At the very tip of the target chain sits an aspartate, its negative charge just beyond a helix bearing leucines and a phenylalanine. The target is a DUF2442 domain-containing protein from Bacillota, possibly one domain of a longer chain, and the binder is an antibody Fv.

Target: MRILKVTPNDDYSILIEFEGGDNILFNMQRLVNTIRYSSLKDIERFKNIRIEDKTIFWQEVDSSKENMMPIMLTLDNILFALRD

Starting binder: VH: QVQLVQSGAEVKKPGASVKVSCKASGYISKYSSIHWVRQAPGQGLEWMGTIYLKLDDENYAQKFQGRVSMTRDTSTSTVYMELSSLRYEDTAVYYCARLGRRSSDDDDPDLSMYFYYWGQGTLVTVSS VL: QSVLTQPASVSGSPGQSITISCTGTSSDIGDDKFVSWYQQHPGKAPKLMIYEVSKRPSGVSSRFSGSKSGNTASLTISGLQAEDEADYYCFSGSISDKRVFGGGTKLTVL

Computed backbone of the complex, before any changes:
């Protein structure tokens, strides 16, 4: 599956659109409350998305913090979290 | 009643390939996955990789990159693990496993991996 | 080869309590990491006994409990019974982290 586009929303969801027309709406409201993803509570950062292959990156928007590790989420992470 | 039924035991020579099947039954969703775990005689458990039942995605442990291939037949809810260039140390019982269902408590992100359902195992013996 | 360290064997008498340890690095089983435990009788598939450090799946006896402190997870079996004699494995992993089993512990009931 190839990621075509990721659209972040104000409610901390992301719409992931795939080549071939499939999409996934992934709700990250709970994930941003974990230690690993808590800096994504900053809505400006949550919306600062870059896609590389099957990986979604949230880039730092504050230049005073530019040396911090990028926050990322792979397609495999998302599919695991969506299991019933 | 989730069940995983695996193909029967195999005897292979070094350098050959083996293809083990795992048929899933019971509840299956768009995001359901099968994990492969092996166990050499008298040894511990070793995770090999993940394949999704309905989605076109696989993830392999680095140790097996280049030798393992996982495929699916969605019409029969069956996945296959193929291990190539077999060596004597590949003699093991190969298990397929499924994760437990997500917690009904929506307060926790369901990020932990734990293997609730297991197939019966498939013994693969590599001998000359 | 395992990155999680378990004792090779432990033993106890019927009715006693025993604890099996599982130690790794902070990246393996530190503060935010979850651990699961599996029981395996000879010739059988593993059975999930504990998930998410301390939770029991339906049908697992309350004699089995799990905990974690620092980089060490523990499985405790109280009221030891003959059928508890088995191999026990810890596991740490998520989709984003390493997926690693402990080396296994043989529990003998004397």
């Amino acid at each position: 599956m190839r990621i075509l586009k990721v659209t972040p929303n104000d409610d901390y969801s992301i719409l992931i659109e795939f080549e071939g027309g499939d999409n996934i709406l992934f709700n990250m409201q709970r994930l941003v409350n974990t230690i690993r993803y808590s800096s994504l509570k900053d809505i400006e950062r949550f919306k600062n998305i870059r896609i590389e292959d099957k990986t979604i990156f949230w880039q730092e928007v504050d230049s005073s913090k530019e040396n911090m590790m990028p926050i990322m989420l792979t397609l495999d992470n998302i599919l695991f979290a969506l299991r019933d | 009643q989730v069940q995983l039924v695996q193909s029967g035991a195999e005897v292979k020579k070094p350098g050959a390939s083996v293809k083990v099947s795992c048929k899933a039954s019971g509840y299956i969703s768009k995001y359901s996955s099968i994990h492969w775990v092996r166990q050499a005689p008298g040894q511990g458990l070793e995770w090999m990789g993940t394949i999704y039942l309905k989605l076109d995605d696989e993830n392999y442990a680095q140790k097996f990159q280049g030798r393992v291939s996982m495929t699916r037949d969605t019409s029969t809810s069956t996945v296959y693990m193929e291990l190539s260039s077999l060596r004597y140390e590949d003699t093991a019982v190969y298990y397929c496993a499924r994760l437990g269902r997500r917690s009904s408590d929506d307060d926790d992100p369901d990020l932990s991996m734990y293997f609730y359902y297991w197939g019966q195992g498939t013994l693969v013996t590599v001998s000359s | 080869q395992s990155v999680l360290t378990q004792p090779a064997s432990v033993s106890g008498s019927p009715g006693q309590s025993i604890t099996i340890s599982c130690t790794g690095t902070s990246s393996d089983i530190g503060d935010d990491k979850f651990v699961s435990w599996y029981q395996q009788h000879p010739g059988k598939a593993p059975k999930l006994m504990i998930y998410e450090v301390s939770k029991r799946p339906s049908g697992v006896s309350s004699r089995f409990s799990g905990s974690k402190s620092g980089n060490t997870a523990s499985l405790t079996i109280s009221g030891l019974q003959a059928e508890d004699e088995a191999d026990y494995y810890c596991f740490s992993g998520s989709i984003s982290d390493k997926r690693v089993f402990g080396g296994g512990t043989k529990l003998t009931v004397l």

All structures and binding changes here were predicted by computer, and none were measured in the lab. Residues are numbered sequentially along each chain, without a standard antibody scheme. Each mutant was built on the best design so far, the template, and replaced it only if predicted to be better.

## Heavy-chain Tyr31Arg / light-chain Ser96Tyr

Heavy-chain Tyr31 rested against the target's Leu79 and Leu82, while light-chain Ser96 hydrogen-bonded to target Arg36. With Tyr31Arg/Ser96Tyr, the predicted interaction was undermined. The mutant could not be placed reliably on the target. A charge beside two leucines may have been unwelcome, but either mutation could have been responsible.

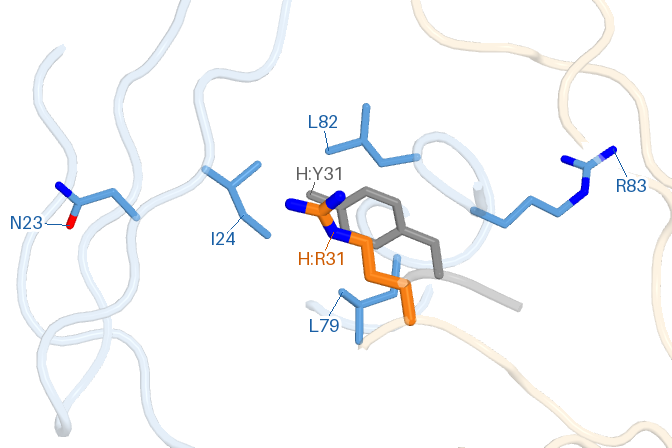
Heavy-chain Tyr31Arg near target Ile24, Leu79 and Leu82, with the old side chain gray, the new one orange and target residues blue. Throughout, dashed lines are the polar contacts of just the one model drawn; only those that persist from model to model count as bonds in the text.

## Heavy-chain Tyr31Leu / light-chain Ile95Phe

This pair replaced the same heavy-chain tyrosine along with light-chain Ile95, which lay against target Asn77 and Phe80. Tyr31Leu/Ile95Phe was expected to weaken binding. No trustworthy arrangement emerged, although both new residues were hydrophobic. Shape may have mattered at either position.

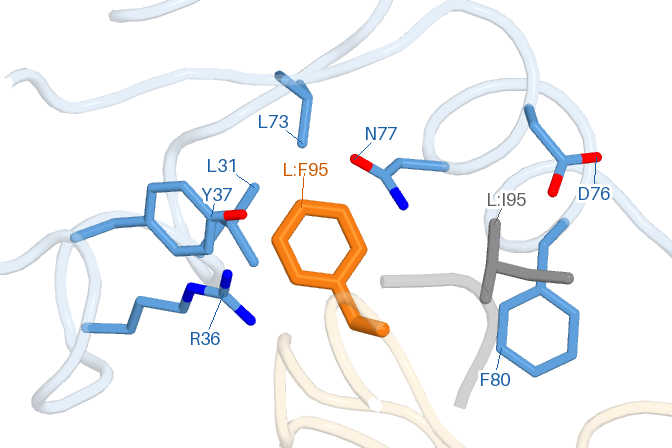
Light-chain Ile95Phe, laid onto the earlier design's pose, near target Asp76, Asn77 and Phe80.

## Heavy-chain Leu99Ile

Leu99, in CDR-H3, nestled against the target's Phe80 and Arg83. The model suggested that Leu99Ile left affinity about where it was. Isoleucine kept both contacts, as might be expected of a similarly sized hydrocarbon, though light-chain Arg99 lost its salt bridge to target Asp76.

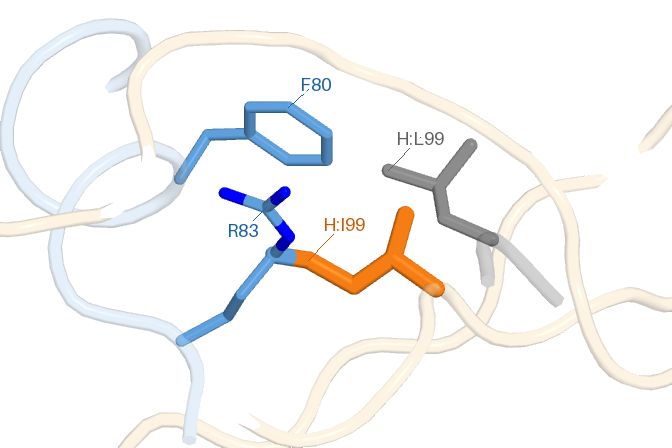
Heavy-chain Leu99Ile beside target Phe80 and Arg83.

## Heavy-chain Gly100Arg / light-chain Asp32Asn

Heavy-chain Gly100 only grazed target Arg83, and light-chain Asp32 leaned on target Ile35. After Gly100Arg/Asp32Asn, the binder's predicted hold was neither tighter nor looser. The arginine merely brushed target Arg83 and Asp84, and the asparagine found no consistent partner. Both positions seemed peripheral.

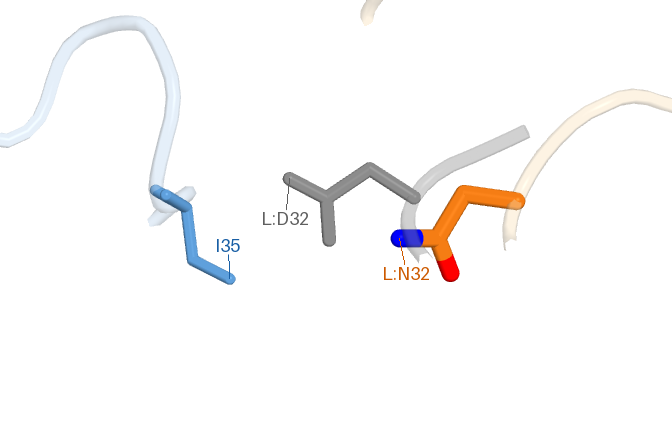
Light-chain Asp32Asn and target Ile35.

## Heavy-chain Tyr52Asp/Leu55Ile

In CDR-H2, Tyr52 hydrogen-bonded to the target's Asp76 and touched its Leu79, while Leu55 contacted target Met1 and Leu79. Introducing Tyr52Asp/Leu55Ile lowered the predicted affinity. The binding geometry became uncertain. Trading an aromatic ring for an acid near target Asp76 could have cost packing and added repulsion, though Leu55Ile may have contributed too.

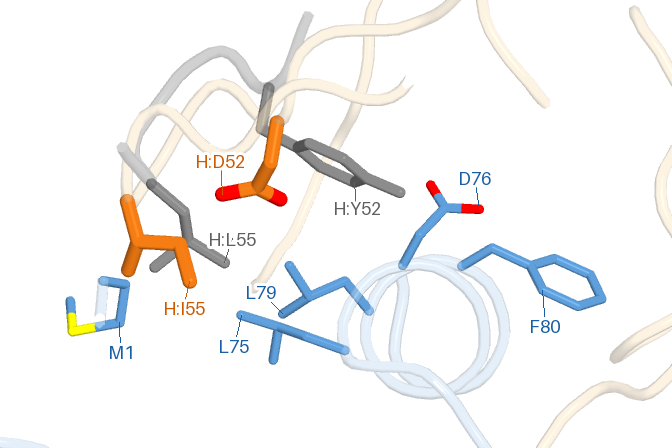
Heavy-chain Tyr52Asp/Leu55Ile near target Met1, Asp76 and Leu79.

## Light-chain Arg99Leu

Arg99, in CDR-L3, formed a salt bridge with target Asp76. Under Arg99Leu, the modelled interaction was essentially undisturbed. Leucine made no lasting contact, and heavy-chain Tyr52 lost its hydrogen bond to target Asp76, while light-chain Ser96 gained one to target Tyr37. The salt bridge appeared dispensable.

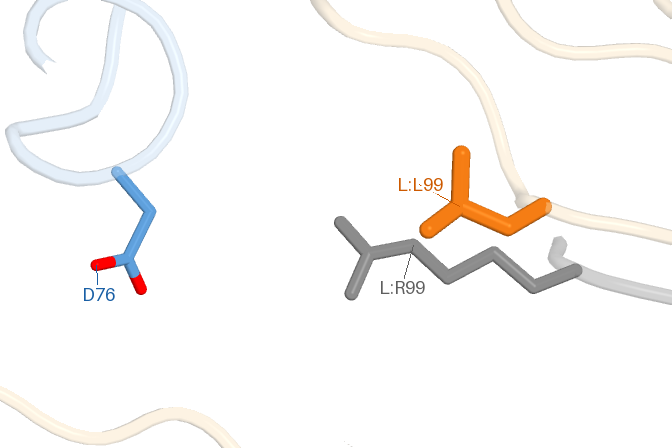
Light-chain Arg99Leu and target Asp76.

## Heavy-chain Asp57Glu

Asp57, in CDR-H2, made a salt bridge with target Lys54 and touched target Leu79, but also sat near the like charge of target Asp76. Asp57Glu was expected to leave binding much as it was.

Glutamate kept the bridge, packed against the target's Lys54, Leu75 and Leu79, and hydrogen-bonded to its Met1 backbone. Heavy-chain Ser29, meanwhile, lost a hydrogen bond to target Asp84. The gains and the loss may have cancelled.

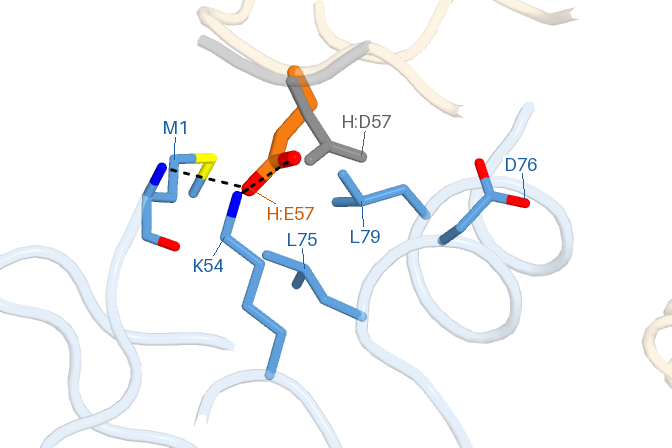
Heavy-chain Asp57Glu among target Met1, Lys54, Leu75, Asp76 and Leu79.

## Heavy-chain Asp57Tyr

The same aspartate, lying between the target's Lys54 and Asp76, was next exchanged for an aromatic residue. The model suggested that Asp57Tyr left affinity higher than before, and this mutant became the template.

Tyrosine lay across target Lys54, Leu75, Asp76 and Leu79. The salt bridge was gone, as was heavy-chain Tyr52's hydrogen bond to target Asp76. A broad, neutral ring probably suited this patch of leucines and mixed charges better than either acid.

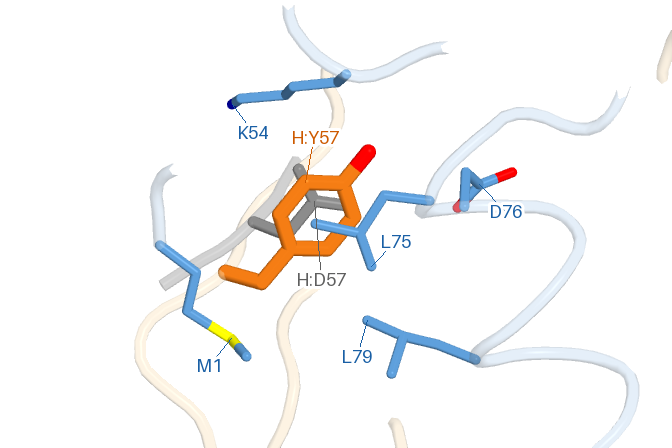
Heavy-chain Asp57Tyr among target Lys54, Leu75, Asp76 and Leu79.

## Heavy-chain Arg102Gly

Arg102, in CDR-H3, hydrogen-bonded to the backbone of target Ala81 and pressed against target Arg83. With Arg102Gly, the predicted hold was tighter, and the mutation was carried forward.

Glycine itself made no regular contact. However, heavy-chain Ser29 now packed against target Asp84, and heavy-chain Arg101 gained a hydrogen bond to the backbone of target Arg83, despite approaching its positive charge. Removing a bulky side chain may have let the loop settle differently.

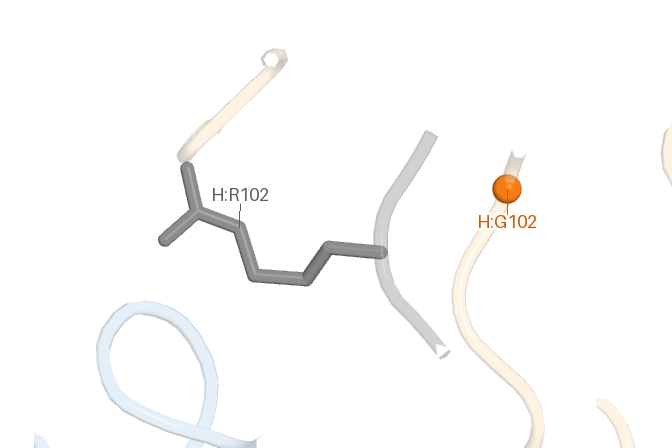
Heavy-chain Arg102Gly, with the old binder laid onto the new pose and no target residue close enough to draw.

## Heavy-chain Arg101Glu

Arg101 now bonded to the backbone of target Arg83, near that residue's like charge, and lay against target Asp84. Introducing Arg101Glu sharply lowered the predicted affinity. The model found no dependable way to seat the mutant. Glutamate might have complemented target Arg83, but its side chain cannot donate hydrogen bonds to backbone carbonyls, and target Asp84 probably repelled it.

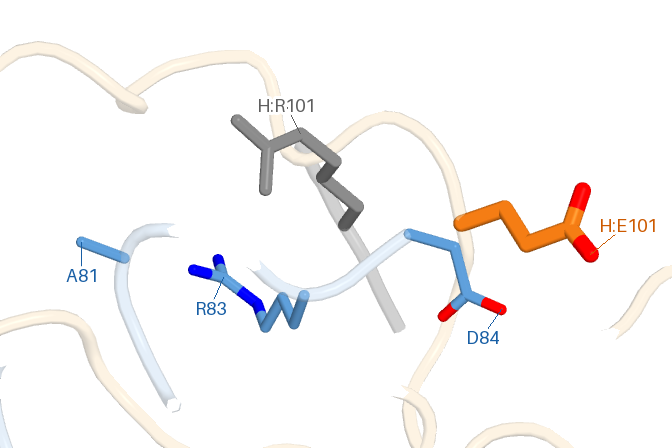
Heavy-chain Arg101Glu, laid onto the earlier design's pose, near target Ala81, Arg83 and Asp84.

## Light-chain Phe34Leu/Ile95Val

Phe34 had no consistent contact with the target, while Ile95 by now rested on target Asp76 and Phe80. Thanks to Phe34Leu/Ile95Val, the predicted interaction was reinforced, and both mutations entered the template.

Leu34 also stayed clear of the target, whereas Val95 touched target Asp76, Asn77 and Phe80. Heavy-chain Asp110 lost a salt bridge to target Arg36. The smaller valine may have fitted the helix more snugly, but an indirect effect of Leu34 could not be excluded.

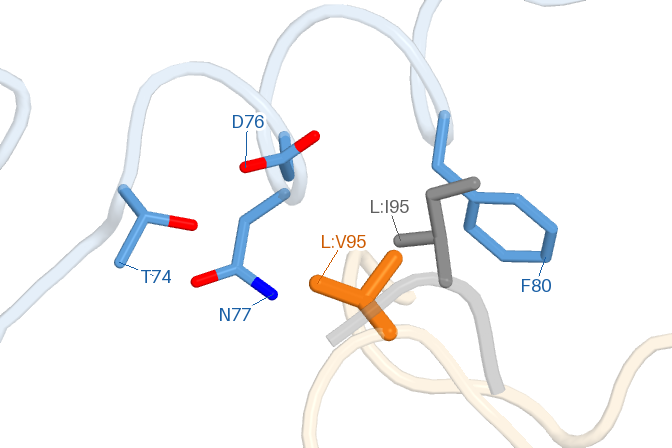
Light-chain Ile95Val against target Asp76, Asn77 and Phe80.

## Light-chain Val95Leu

Val95, seated on the target's Asp76, Asn77 and Phe80, was lengthened to leucine. Val95Leu was expected to weaken binding greatly.

Leucine kept only the Asp76 contact, and heavy-chain Pro109 came away from target Tyr37. New contacts elsewhere, including the restored salt bridge from heavy-chain Asp110 to target Arg36, did not compensate. The spot seemed to prefer a side chain that branches close to the backbone, as valine and isoleucine do.

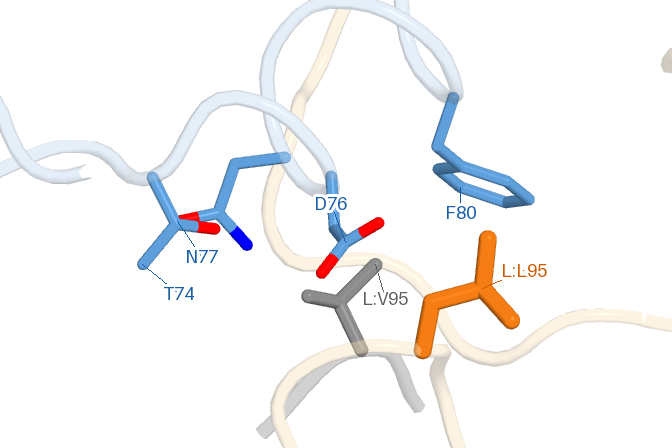
Light-chain Val95Leu near target Asp76, Asn77 and Phe80.

## Heavy-chain Arg101Tyr

In this template, Arg101 hydrogen-bonded to the backbones of target Ala81 and Arg83 and packed against target Arg83 and Asp84. The model suggested that Arg101Tyr left affinity far lower than before. Tyrosine retained only the packing on Asp84. Its single hydroxyl apparently could not stand in for arginine's several hydrogen-bond donors and positive charge.

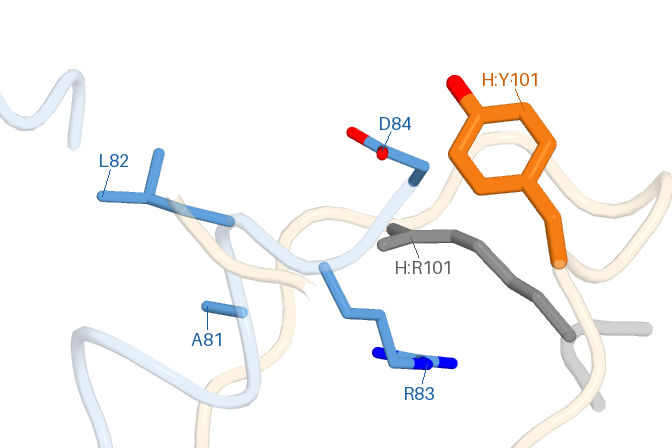
Heavy-chain Arg101Tyr near target Ala81, Arg83 and Asp84.

## Heavy-chain Ser29Asn/Asp105Leu

Ser29 touched and hydrogen-bonded to target Asp84, while Asp105 formed a salt bridge with target Arg30. After Ser29Asn/Asp105Leu, the predicted hold was much looser.

Asn29 only skimmed the target's last three residues, and Leu105 lay against target Ala81. Heavy-chain Asp106 took up a bridge to target Arg30, but heavy-chain Arg101 lost both hydrogen bonds to the target backbone. That disruption may explain the decline, although it could not be pinned on either mutation.

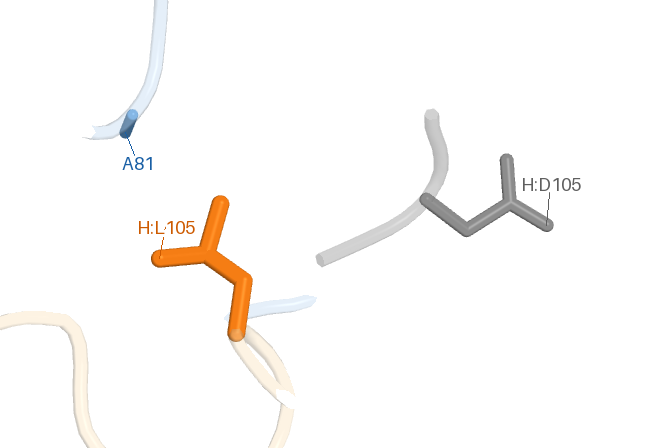
Heavy-chain Asp105Leu, with the old binder laid onto the new pose, beside target Ala81.

## Heavy-chain Arg101Leu

Arg101, with its bonds to the target's Ala81 and Arg83 backbones, was next given an aliphatic replacement. Introducing Arg101Leu steeply lowered the predicted affinity. Leucine scarcely reached target Asp84 and made neither bond. Together with the glutamate and tyrosine mutants, this pointed to a need for a long, positively charged donor.

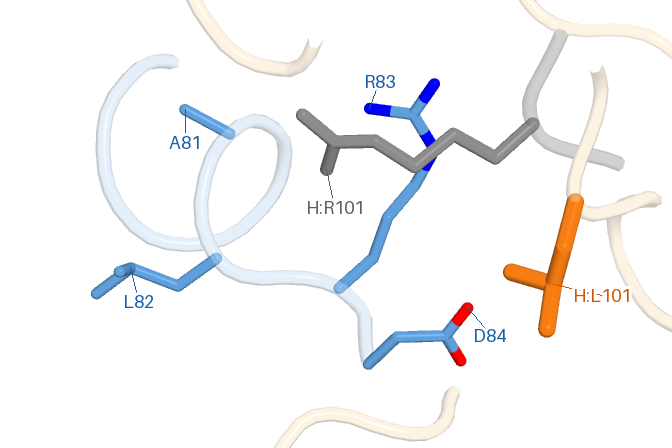
Heavy-chain Arg101Leu near target Ala81, Arg83 and Asp84.

## Heavy-chain Tyr31Asp

Tyr31, in CDR-H1, by now covered the target's Ile24, Leu79 and Leu82. Due to Tyr31Asp, the predicted interaction was severely undermined.

Aspartate touched only Leu82, and the binder shifted. Some contacts formed elsewhere, but heavy-chain Lys30 and Asp56 lost their hydrogen bonds to the backbones of target Asn23 and Met1, respectively. A short acid was probably a poor cover for this hydrophobic patch. The earlier arginine and leucine mutants also fit a preference for the ring, though each carried a second mutation.

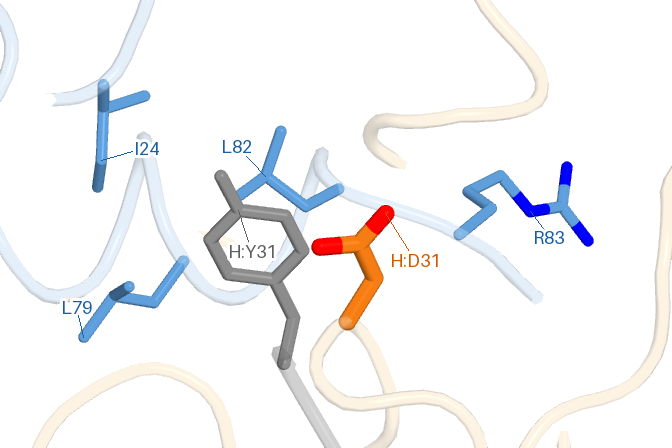
Heavy-chain Tyr31Asp near target Ile24, Leu79 and Leu82.

## What this target wants

The best design combined heavy-chain Asp57Tyr/Arg102Gly with light-chain Phe34Leu/Ile95Val. It was predicted to bind far better than the starting antibody, with a confidently modelled interface.

Final binder: VH: QVQLVQSGAEVKKPGASVKVSCKASGYISKYSSIHWVRQAPGQGLEWMGTIYLKLDYENYAQKFQGRVSMTRDTSTSTVYMELSSLRYEDTAVYYCARLGRGSSDDDDPDLSMYFYYWGQGTLVTVSS VL: QSVLTQPASVSGSPGQSITISCTGTSSDIGDDKLVSWYQQHPGKAPKLMIYEVSKRPSGVSSRFSGSKSGNTASLTISGLQAEDEADYYCFSGSVSDKRVFGGGTKLTVL

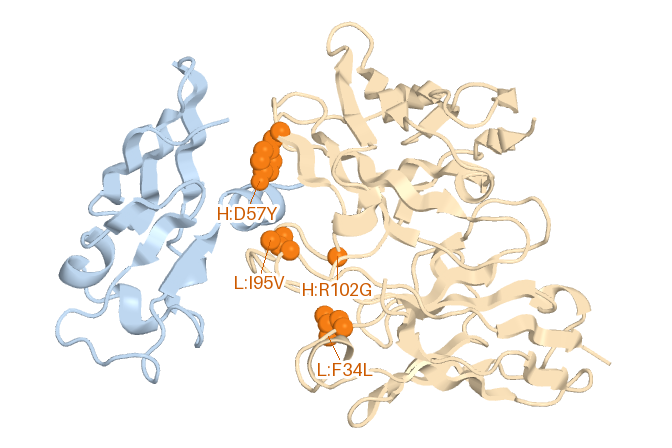
The whole final complex, with the target pale blue, the binder pale orange and side chains that differ from the start as orange spheres.

The predictions favored well-fitted hydrophobic cover for the target's last helix. Tyrosines suited heavy-chain position 31, over target Ile24, Leu79 and Leu82, and position 57, over target Lys54, Leu75, Asp76 and Leu79. Target Phe80 was met by heavy-chain Leu99, Leu111 and Met113 and by light-chain position 95, where a compact valine did well in the presence of light-chain Leu34.

At the target's tip, the predictions favored hydrogen-bond donors and positive charge. Heavy-chain Arg101 bonded to the backbones of target Ala81 and Arg83, with glycine preferred to a second arginine at position 102. Heavy-chain Ser29, Ser32 and Arg98 engaged target Asp84, while heavy-chain Asp105 paired with target Arg30.

The changes to avoid, by these predictions, were replacing heavy-chain Arg101, putting an acid at heavy-chain position 31 and using leucine at light-chain position 95. The paired changes at heavy-chain positions 52 and 55, and at 29 and 105, were also unfavorable. Salt bridges to target Lys54 and Asp76 appeared expendable, and were worth less than close packing on the helix and hydrogen bonds at its end.